# Changing an antibody against the protease Prp, round by round

The target is the ribosomal processing cysteine protease Prp from Peptoniphilus, and the binder is an antibody Fv.

Target sequence: MISIEIYKKDNLFFGFKSQGHADYSNGEYDIVCAGVSTLTQTLYFYLQDKGITDVEESQKQGYLYYKVKKNIEKPEVQAAFEFMLTGLELLKNNYSKYIKLKIMEVQND

Starting design: VH: EVQLLESGPGLVKPSQTLSLTCTVSGGSITDPDYNWSWIRQHPGKGLEWIGYIPTVDITVYNPSLKSRVAMSVDTSKNQFSLTLSSVTAADTAVYYCARVVFLDDGVDIWGQGTLVTVSS VL: DIQMTQSPSSLSASVGDRVTIACRASQSISSYVNWYQQKPGKAPKLLIYAASTLQSGVPSRFSGSGSGTDFTLTISSVRPEDFATYFCQQDSTVPDTFGQGTKVDIK

The two are predicted to dock like this:
């Protein structure tokens, strides 16, 4: 199973945490893991290419944490998160046993 | 072996602030496999989730408490803390700190629990 | 908030009995249910996560089942050490919520 938490503050997306292994296939190439990894990694690199660099991130095998610290209200930031979330929901709809997806409302502090 | 221990005053007066600290031993509070939580158990009743920390600088609170609750982490002391302001008798409970496995959201380690009584 | 309703609130069983505890969610939560055992004066202990997965070190006489809104914890042959209060918890939707508990007493 892959667990994904997506964080919102004041109705704006700003970060996510992803961890786990889908175990969809009993081999090295798991299409569910590949799909999740593509969506989450694309968000990370897309926002860097757009100059969104005031971020916090941590990554290791089977783990990714990413947070935008400033300018989360920019349309390109929100659109990127919404695009990723739509893709993750499509994966969850097709592979519901392998993906847990939670949207978390975070308090300002 | 990872262990969690709650500490703080056991008696708090109405309208004051309840303050508790959880000390983690045998493991790191920064381990990304885990989230850290406060859960309370009211006398003769069920359990209530207060909030959790998915990372050092993000907190998620139960909406019913969000205006009164704050949680924080001190990585240098391997501790996380809870404050609850403007307490009433309804806040009397056993307070547990907890380790939550991120992958499945199960609470796999509980502190021993500390009773906090709100009384004049 | 998702309400978790346990039934029964209490039951009596003899050693060796099959014990079944139900938990119903107010809306679909897939398989995102955990089960805990709590003995008097002690913290809860995780038994089952993801509705049916047994926590490490938990005896195989415990099992969980269900999906959607209806979940069951079963003790296939109750032991003296199983007399406790049992709680279900949903972790699908914030805030996480617990059932009211089911007390299992020895007859």
């Amino acid at each position: 199973m892959i667990s994904i938490e997506i964080y919102k503050k004041d109705n704006l997306f700003f970060g996510f945490k992803s961890q786990g292994h889908a175990d969809y296939s009993n081999g090295e190439y798991d299409i569910v893991c590949a799909g999740v990894s593509t969506l989450t990694q694309t968000l990370y690199f897309y926002l860097q290419d757009k100059g969104i660099t005031d971020v916090e991130e941590s990554q290791k095998q089977g783990y990714l944490y990413y947070k935008v610290k400033k300018n989360i209200e920019k349309p390109e930031v929100q659109a990127a998160f919404e695009f990723m979330l739509t893709g993750l929901e499509l994966l969850k709809n097709n592979y519901s046993k392998y993906i847990k997806l939670k949207i978390m409302e975070v308090q300002n502090d | 072996e990872v262990q969690l221990l709650e500490s703080g005053p056991g008696l708090v007066k109405p309208s004051q602030t309840l303050s508790l600290t959880c000390t983690v031993s045998g493991g790191s509070i920064t381990d990304p496999d885990y989230n850290w939580s406060w859960i309370r158990q009211h006398p003769g009743k069920g359990l209530e989730w207060i909030g959790y920390i998915p990372t050092v600088d993000i907190t998620v609170y139960n909406p019913s408490l969000k205006s009164r609750v704050a949680m924080s982490v001190d990585t240098s002391k391997n501790q996380f803390s809870l404050t609850l302001s403007s307490v009433t008798a309804a806040d009397t409970a056993v307070y547990y700190c907890a380790r939550v496995v991120f992958l499945d959201d199960g609470v796999d380690i509980w502190g021993q629990g500390t009773l906090v009584t709100v009384s004049s | 908030d998702i309400q978790m309703t346990q039934s029964p609130s209490s039951l009596s069983a003899s050693v060796g009995d099959r014990v079944t505890i139900a938990c119903r969610a107010s809306q679909s939560i897939s398989s995102y249910v955990n089960w805990y055992q709590q003995k008097p004066g002690k913290a809860p202990k995780l038994l089952i996560y993801a509705a049916s997965t047994l926590q490490s070190g938990v005896p195989s006489r415990f099992s969980g089942s269900g999906s959607g809104t209806d979940f069951t914890l079963t003790i296939s042959s109750v032991r003296p050490e199983d007399f406790a209060t049992y709680f279900c918890q949903q972790d699908s939707t914030v805030p996480d919520t617990f059932g009211q508990g089911t007390k299992v007493d020895i007859k």

The site is mostly strand surface. It combines the target's hydrophobic Tyr7, Phe14, Met104 and Val106 with its polar Glu5, Lys17, Gln19, Lys100 and Lys102. The heavy chain covers most of this, while the light chain sits near target residues 99 to 104. Numbering runs sequentially along each chain and follows no antibody scheme.

All structures and binding effects here are computed from modelled interfaces, not measured. Each round starts from the best design so far and is compared with it.

## Round 1: heavy-chain p.Tyr52Phe/p.Thr59Gln

In CDR-H2, Tyr52 hydrogen-bonds to target Glu5 and rests against Met104, while Thr59 grazes target Val106 and Gln107. Do these changes reduce affinity?

Prediction: No, affinity seems steady, and the starting design stays.

Phe52 keeps the target Met104 contact, and Gln59 only brushes target Val106. Heavy-chain Asn35 now bonds to target Glu5, perhaps covering for the missing hydroxyl.

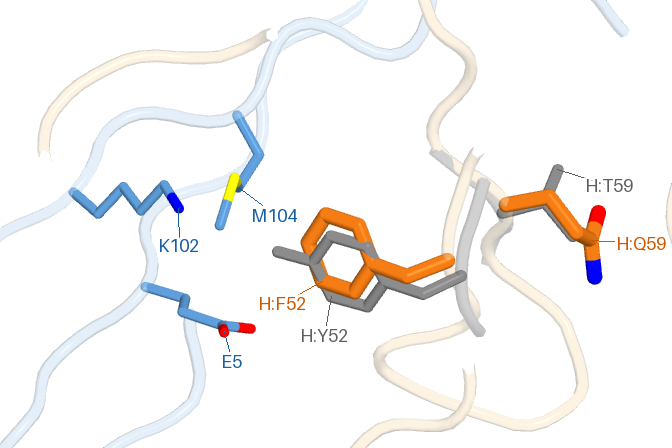
Heavy-chain p.Tyr52Phe/p.Thr59Gln near target Glu5, Lys102 and Met104, with old side chains in gray, new ones in orange and target residues in blue. Throughout, dashed lines are the polar contacts of just the one model drawn; only those that persist from model to model count as bonds in the text.

## Round 2: heavy-chain p.Thr59Met/p.Gly106Asp

Thr59 skims the target, and Gly106 in CDR-H3 has no lasting contact. Would these changes make the binder better?

Prediction: Probably not; it looks unchanged, so neither is carried forward.

Met59 forms a backbone-to-backbone hydrogen bond with target Gln107, which needs no particular side chain. Asp106 finds no partner.

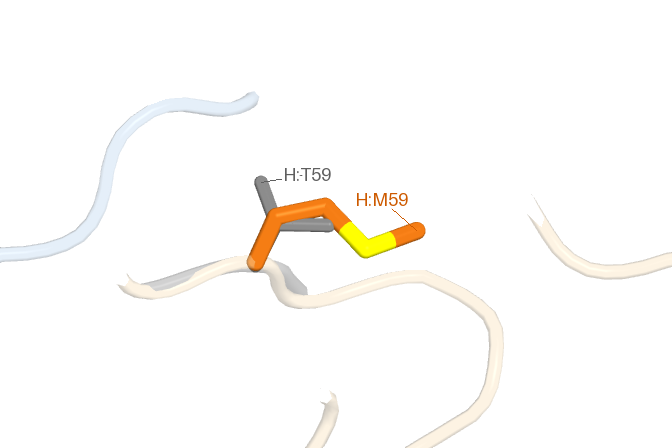
Heavy-chain p.Thr59Met, with no target residue close enough to draw.

## Round 3: heavy-chain p.Tyr61Leu/p.Leu103Lys

Tyr61 in CDR-H2 brushes target Gln107, and Leu103 in CDR-H3 lies loosely by target Met1, Ser3, Gln19 and Gly20. Would you keep this variant or drop it?

Prediction: Either way; modelled binding doesn't shift. The starting design stays.

Leu61 settles against target Gln107, and the Lys103 backbone bonds to target Ser3. Extra contacts evidently need not raise predicted affinity.

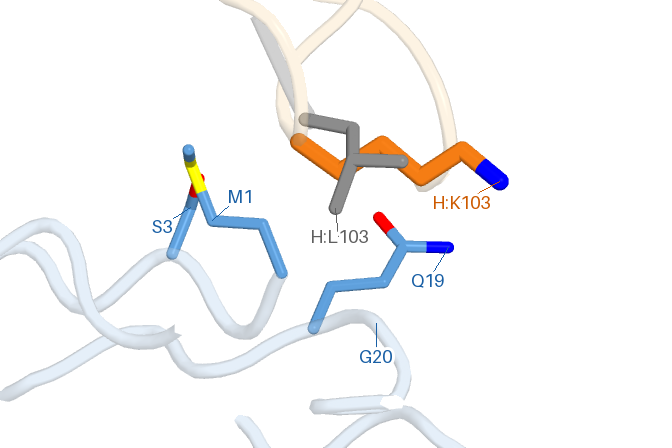
Heavy-chain p.Leu103Lys near target Met1, Ser3, Gln19 and Gly20.

## Round 4: heavy-chain p.Tyr52Arg/p.Phe102Trp

Tyr52 meets target Glu5 and Met104. Phe102 in CDR-H3 lies across target Ser3, Glu5, Lys17 and Gln19. Is binding impaired by these changes?

Prediction: Yes, it looks severely impaired, and the pair is dropped.

The model cannot place this binder reliably, so there are no contacts to interpret. Tryptophan may be too bulky, or arginine may sit poorly beside target Met104.

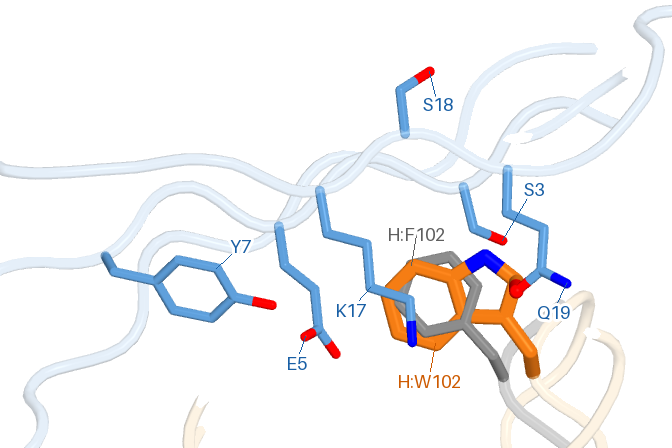
Heavy-chain p.Phe102Trp near target Ser3, Glu5, Tyr7, Lys17 and Gln19.

## Round 5: light-chain p.Tyr32Glu/p.Asp91Thr

Tyr32 in CDR-L1 bonds to the backbone of target Ile99 and leans on Lys100. Asp91 in CDR-L3 forms a salt bridge with target Lys100, and its backbone bonds to that lysine and Lys102. True or false: this variant would outperform the best design so far.

Prediction: True, it is expected to bind better. Both changes are carried forward.

Glu32 forms a salt bridge with target Lys92. Thr91 keeps the backbone bonds and holds target Lys100 with a neutral hydrogen bond. Moving the negative charge may serve this lysine-rich patch better, though neither change is tested alone.

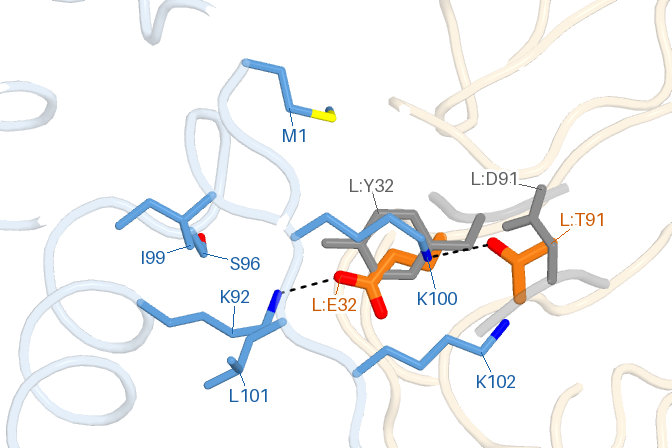
Light-chain p.Tyr32Glu/p.Asp91Thr near target Lys92, Ile99, Lys100 and Lys102.

## Round 6: heavy-chain p.Val56Lys/p.Thr59Arg

Val56 in CDR-H2 has no stable contact, and Thr59 now bonds backbone to backbone with target Gln107. Does this variant gain or lose affinity?

Prediction: Neither; computed affinity is conserved. The round 5 design stays.

Arg59 keeps the backbone bond, and Lys56 remains unengaged. Neither new charge pairs with an acid on the target, which probably explains the tie.

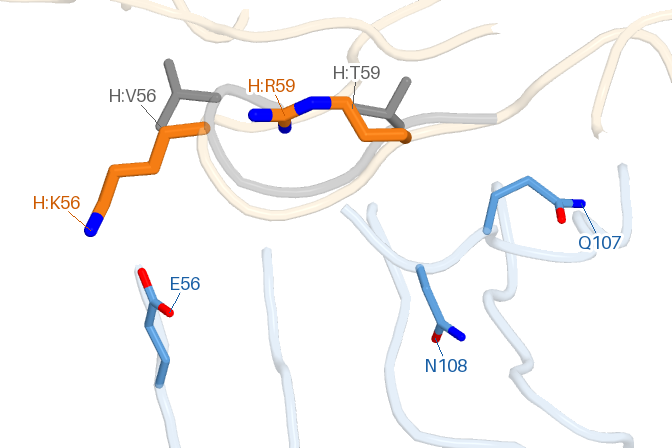
Heavy-chain p.Val56Lys/p.Thr59Arg near target Glu56, Gln107 and Asn108.

## Round 7: heavy-chain p.Pro32Ser/p.Val56Lys/p.Thr59Arg

The same pair returns with a change in CDR-H1, where Pro32 rests on target Tyr63 and bonds through its backbone to target Lys17. Does the trio reduce affinity?

Prediction: No, affinity seems steady, and nothing is carried forward.

Ser32 keeps both contacts and adds a hydrogen bond to target Lys60, while Lys56 and Arg59 behave as before. An exposed hydrogen bond competes with water, so it may be worth little.

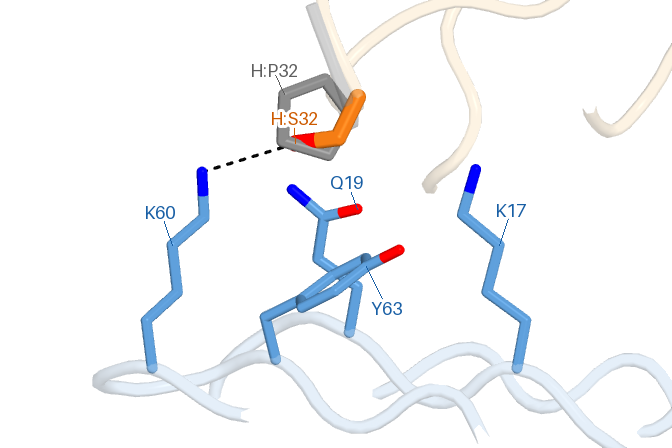
Heavy-chain p.Pro32Ser near target Lys17, Gln19, Lys60 and Tyr63.

## Round 8: heavy-chain p.Phe102Lys/p.Asp105Ser

Phe102 covers target Ser3, Glu5, Lys17 and Gln19. Asp105, also in CDR-H3, forms salt bridges with target Lys100 and Lys102 but sits near the like charge of Glu5. Would these changes make the binder better?

Prediction: Probably not; it looks far worse and is dropped.

No dependable binding arrangement emerges. Removing the ring, the acid or both plausibly leaves CDR-H3 without an anchor.

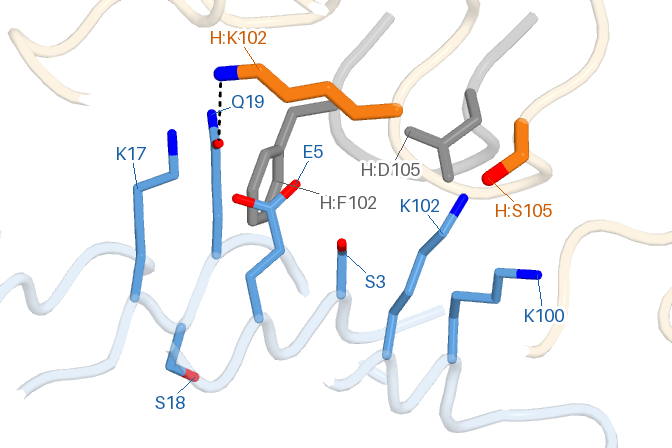
Heavy-chain p.Phe102Lys/p.Asp105Ser near target Glu5, Lys17, Gln19, Lys100 and Lys102.

## Round 9: heavy-chain p.Pro32Met/p.Phe102Arg

Pro32 contacts target Lys17 and Tyr63, and Phe102 spans its patch around target Glu5 and Lys17. Would you keep this variant or drop it?

Prediction: Drop it; modelled binding suffers badly.

Met32 lies against target Lys60 and Tyr63, and its backbone bond moves to Gln19. Arg102 bonds to target Gln19, but gives up much of the ring's packing and brings positive charge close to target Lys17. That exchange is a likely cost, though Met32 may contribute.

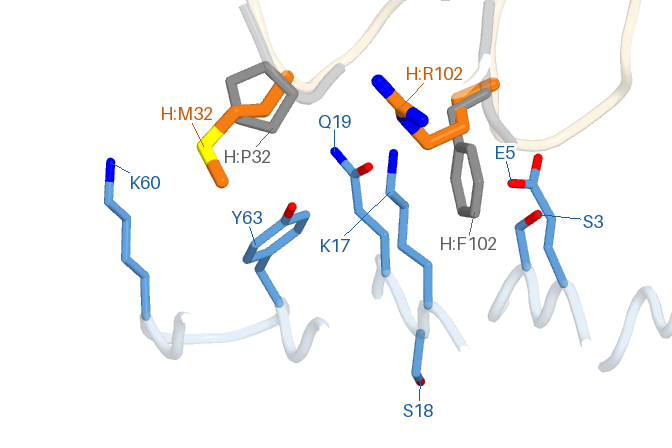
Heavy-chain p.Pro32Met/p.Phe102Arg near target Glu5, Lys17, Gln19, Lys60 and Tyr63.

## Round 10: heavy-chain p.Pro54Asn/p.Val56Lys/p.Thr59Arg

Pro54 in CDR-H2 sits against target Tyr7, Val56 is unengaged, and Thr59 has its backbone bond to target Gln107. Is binding impaired by these changes?

Prediction: Not at all; it looks enhanced. All three are carried forward.

Asn54 makes no lasting contact, but Lys56 now forms a salt bridge with target Glu56 and lies along Tyr65, and Arg59 reaches target Asp109. Heavy-chain Asp57 loses both its salt bridge to target Lys67 and its unfavorable closeness to target Glu56.

Round 6 differs only in keeping Pro54, so p.Pro54Asn makes the difference in this setting. Removing the rigid proline probably lets the loop rearrange and put its new charges to use.

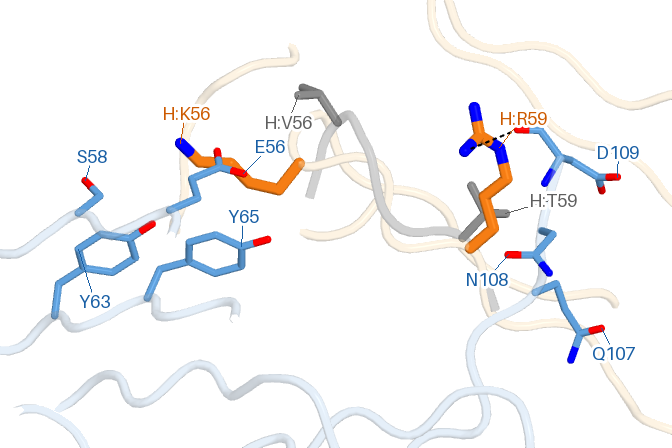
Heavy-chain p.Val56Lys/p.Thr59Arg near target Glu56, Tyr65, Gln107 and Asp109.

## Round 11: heavy-chain p.Asp33Glu/p.Phe102Leu

Asp33 in CDR-H1 hydrogen-bonds to target Gln19, which Phe102 also covers. True or false: this variant would outperform the best design so far.

Prediction: False, it is expected to fall far short, and it is dropped.

Glu33 only grazes target Gln19. Leu102 keeps most of the ring's partners but no longer presses against target Ser3. These small differences hardly explain so large a loss, although a flat ring may fit here in a way leucine cannot.

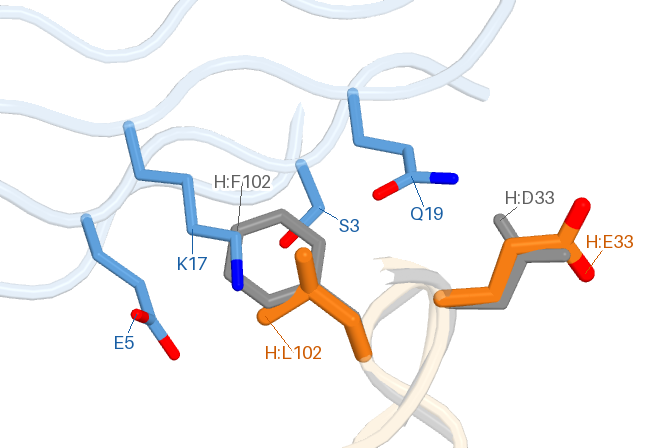
Heavy-chain p.Asp33Glu/p.Phe102Leu near target Ser3, Glu5, Lys17 and Gln19.

## Round 12: heavy-chain p.Asp33Leu/p.Lys56Gln and light-chain p.Thr93Glu

Heavy-chain Asp33 bonds to target Gln19, and heavy-chain Lys56 engages target Glu56 and Tyr65. Light-chain Thr93 in CDR-L3 skims target Lys102. Does this variant gain or lose affinity?

Prediction: Neither; computed affinity is conserved. The round 10 design stays.

On the heavy chain, Leu33 nestles against target Gln19 and Tyr63, and Gln56 trades the salt bridge for hydrogen bonds to target Lys17, Tyr63 and Lys67. Light-chain Glu93 stays peripheral. The new contacts seem to balance those lost.

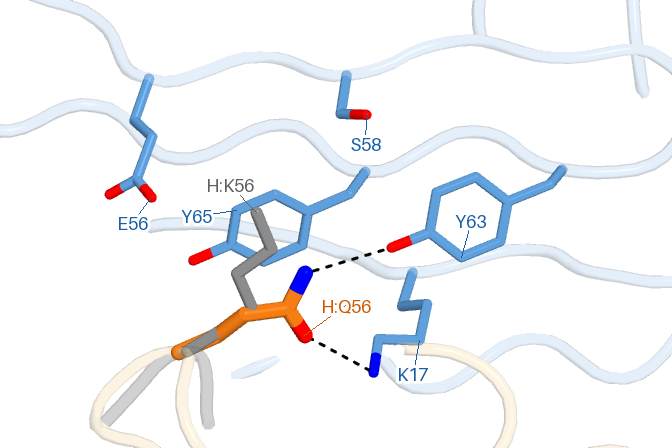
Heavy-chain p.Lys56Gln near target Lys17, Glu56, Tyr63 and Tyr65.

## Round 13: heavy-chain p.Val60Ile/p.Tyr61Lys/p.Asp104Val

Val60 in CDR-H2 rests on target Met104, and Tyr61 now contacts target Gln107 and Asp109. Asp104 in CDR-H3 brushes target Met1 and Lys100. Do these changes reduce affinity?

Prediction: No, affinity seems steady, and none is carried forward.

Ile60 touches target Met104 and Val106, Lys61 forms a salt bridge with target Asp109, and Val104 stays marginal. The target's tail may be too exposed for a charge pair to add much.

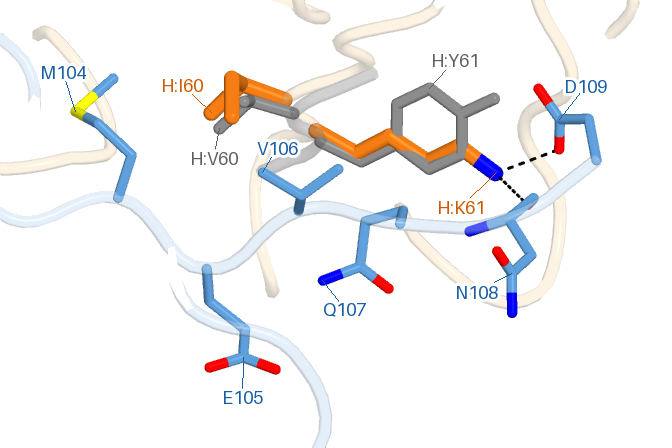
Heavy-chain p.Val60Ile/p.Tyr61Lys near target Met104, Val106, Gln107 and Asp109.

## Round 14: heavy-chain p.Asp105Thr and light-chain p.Ser30Asn

Heavy-chain Asp105 pairs with target Lys100 and Lys102. Light-chain Ser30 in CDR-L1 grazes target Lys92 and Ser96. Would these changes make the binder better?

Prediction: Probably not; it looks much worse and is dropped.

Neither new residue holds a contact, and light-chain Glu32 switches from target Lys92 to Lys100. Since the serine contributed little contact, losing the aspartate's salt bridges is the likelier cause, consistent with round 8.

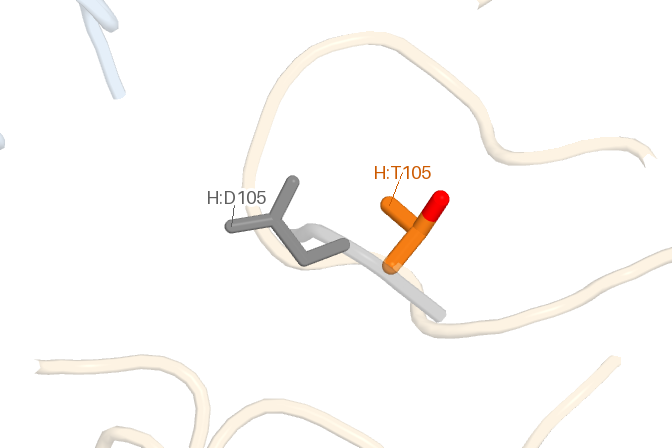
Heavy-chain p.Asp105Thr, with the old binder laid onto the new pose and no target residue close enough to draw.

## Round 15: light-chain p.Ser30Gln/p.Glu32Ser

Ser30 lies loosely by target Lys92 and Ser96, while Glu32 bridges to target Lys92 and leans on Lys100. Would you keep this variant or drop it?

Prediction: Either way; modelled binding doesn't shift. The round 10 design stays.

Ser32 only skims target Lys100, but Gln30 hydrogen-bonds to target Lys92. That lysine may simply need a polar partner from either position.

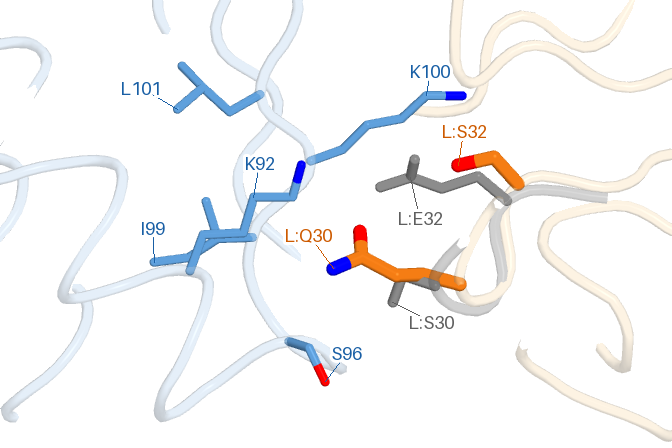
Light-chain p.Ser30Gln/p.Glu32Ser near target Lys92, Ser96 and Lys100.

## Round 16: heavy-chain p.Tyr52Phe/p.Leu103Val

Tyr52 bonds to target Glu5 and rests on Met104. Leu103 makes glancing contact with target Met1, Ser3, Gln19, Gly20 and Lys100. Is binding impaired by these changes?

Prediction: Not at all; it looks enhanced. Both are carried forward.

Phe52 keeps the target Met104 contact, and the shorter Val103 sits firmly against target Gln19, perhaps giving a snugger fit. Phe52 also appeared in the round 1 tie, which hints at the valine, but the surrounding design differs and neither change is isolated.

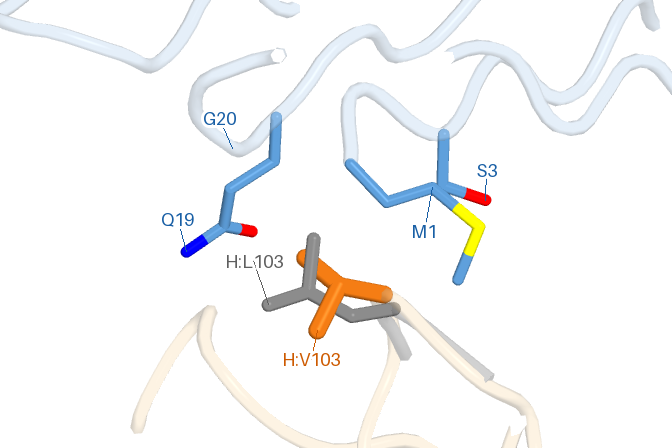
Heavy-chain p.Leu103Val near target Met1, Ser3, Gln19 and Gly20.

## Round 17: heavy-chain p.Lys56Met/p.Arg59Phe/p.Val60Asn

Lys56 engages target Glu56, Tyr65 and Lys67. Arg59 has its backbone bond to target Gln107 and now a salt bridge to Asp109, and Val60 rests on target Met104. True or false: this variant would outperform the best design so far.

Prediction: False, it is expected to bind far worse, and it is dropped.

Met56 loses its hold on the target. Phe59 keeps the backbone bond and touches target Asn108 but cannot form a salt bridge, and polar Asn60 merely brushes target Met104. Losing charge pairs and hydrophobic contact together probably explains the fall.

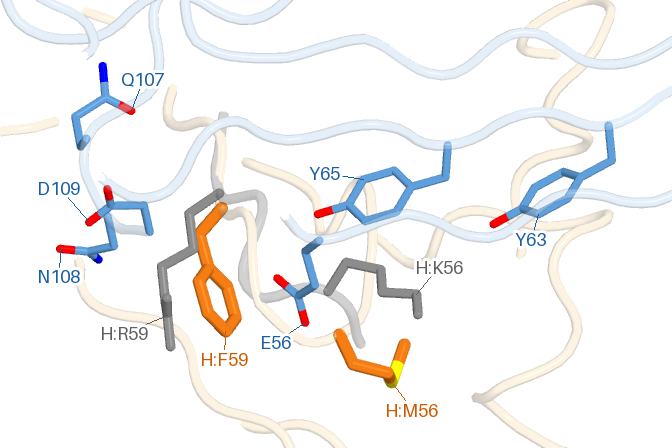
Heavy-chain p.Lys56Met/p.Arg59Phe near target Glu56, Tyr65, Gln107 and Asp109.

## The best design

The round 16 design is best overall, with a confidently modelled interface and far better predicted binding than the start. It carries heavy-chain p.Tyr52Phe/p.Pro54Asn/p.Val56Lys/p.Thr59Arg/p.Leu103Val and light-chain p.Tyr32Glu/p.Asp91Thr.

Final design: VH: EVQLLESGPGLVKPSQTLSLTCTVSGGSITDPDYNWSWIRQHPGKGLEWIGFINTKDIRVYNPSLKSRVAMSVDTSKNQFSLTLSSVTAADTAVYYCARVVFVDDGVDIWGQGTLVTVSS VL: DIQMTQSPSSLSASVGDRVTIACRASQSISSEVNWYQQKPGKAPKLLIYAASTLQSGVPSRFSGSGSGTDFTLTISSVRPEDFATYFCQQTSTVPDTFGQGTKVDIK

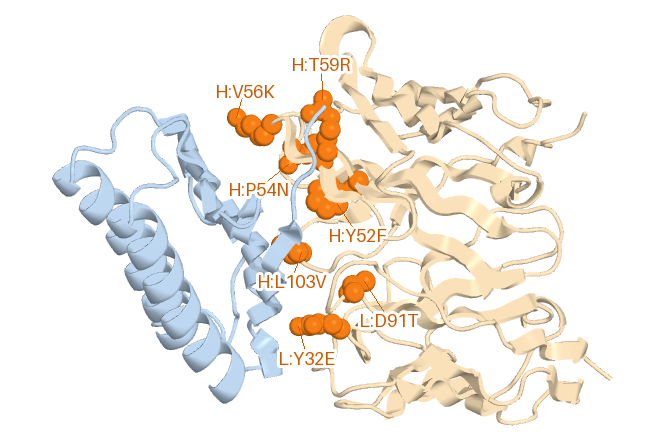
The final complex, with the target in pale blue, the binder in pale orange and side chains that differ from the start as orange spheres.

## What this target wants

In CDR-H3, the predictions favor heavy-chain Phe102 across target Ser3, Glu5, Lys17 and Gln19, and heavy-chain Asp105 against target Lys100 and Lys102. Every variant replacing either fares far worse, though always alongside another change. A compact valine at heavy-chain position 103 appears to suit target Gln19.

In CDR-H2, they favor hydrophobic heavy-chain Phe52, Ile58 and Val60 over target Tyr7, Phe14, Met104 and Val106. They also favor heavy-chain Lys56 and Arg59 facing target Glu56 and Asp109, once asparagine replaces Pro54. Glutamine appears workable at heavy-chain position 56 too.

On the light chain, they favor polar partners for the target's lysines: Glu32 or Gln30 for Lys92, Thr91 for Lys100 and Asp96 for Lys102.

The predictions argue against replacing heavy-chain Phe102, especially with a positive charge near target Lys17, against neutralizing heavy-chain Asp105, and against stripping CDR-H2 of its charge pairs and hydrophobic contact at once. Extra contacts at the rim seldom shift predicted binding.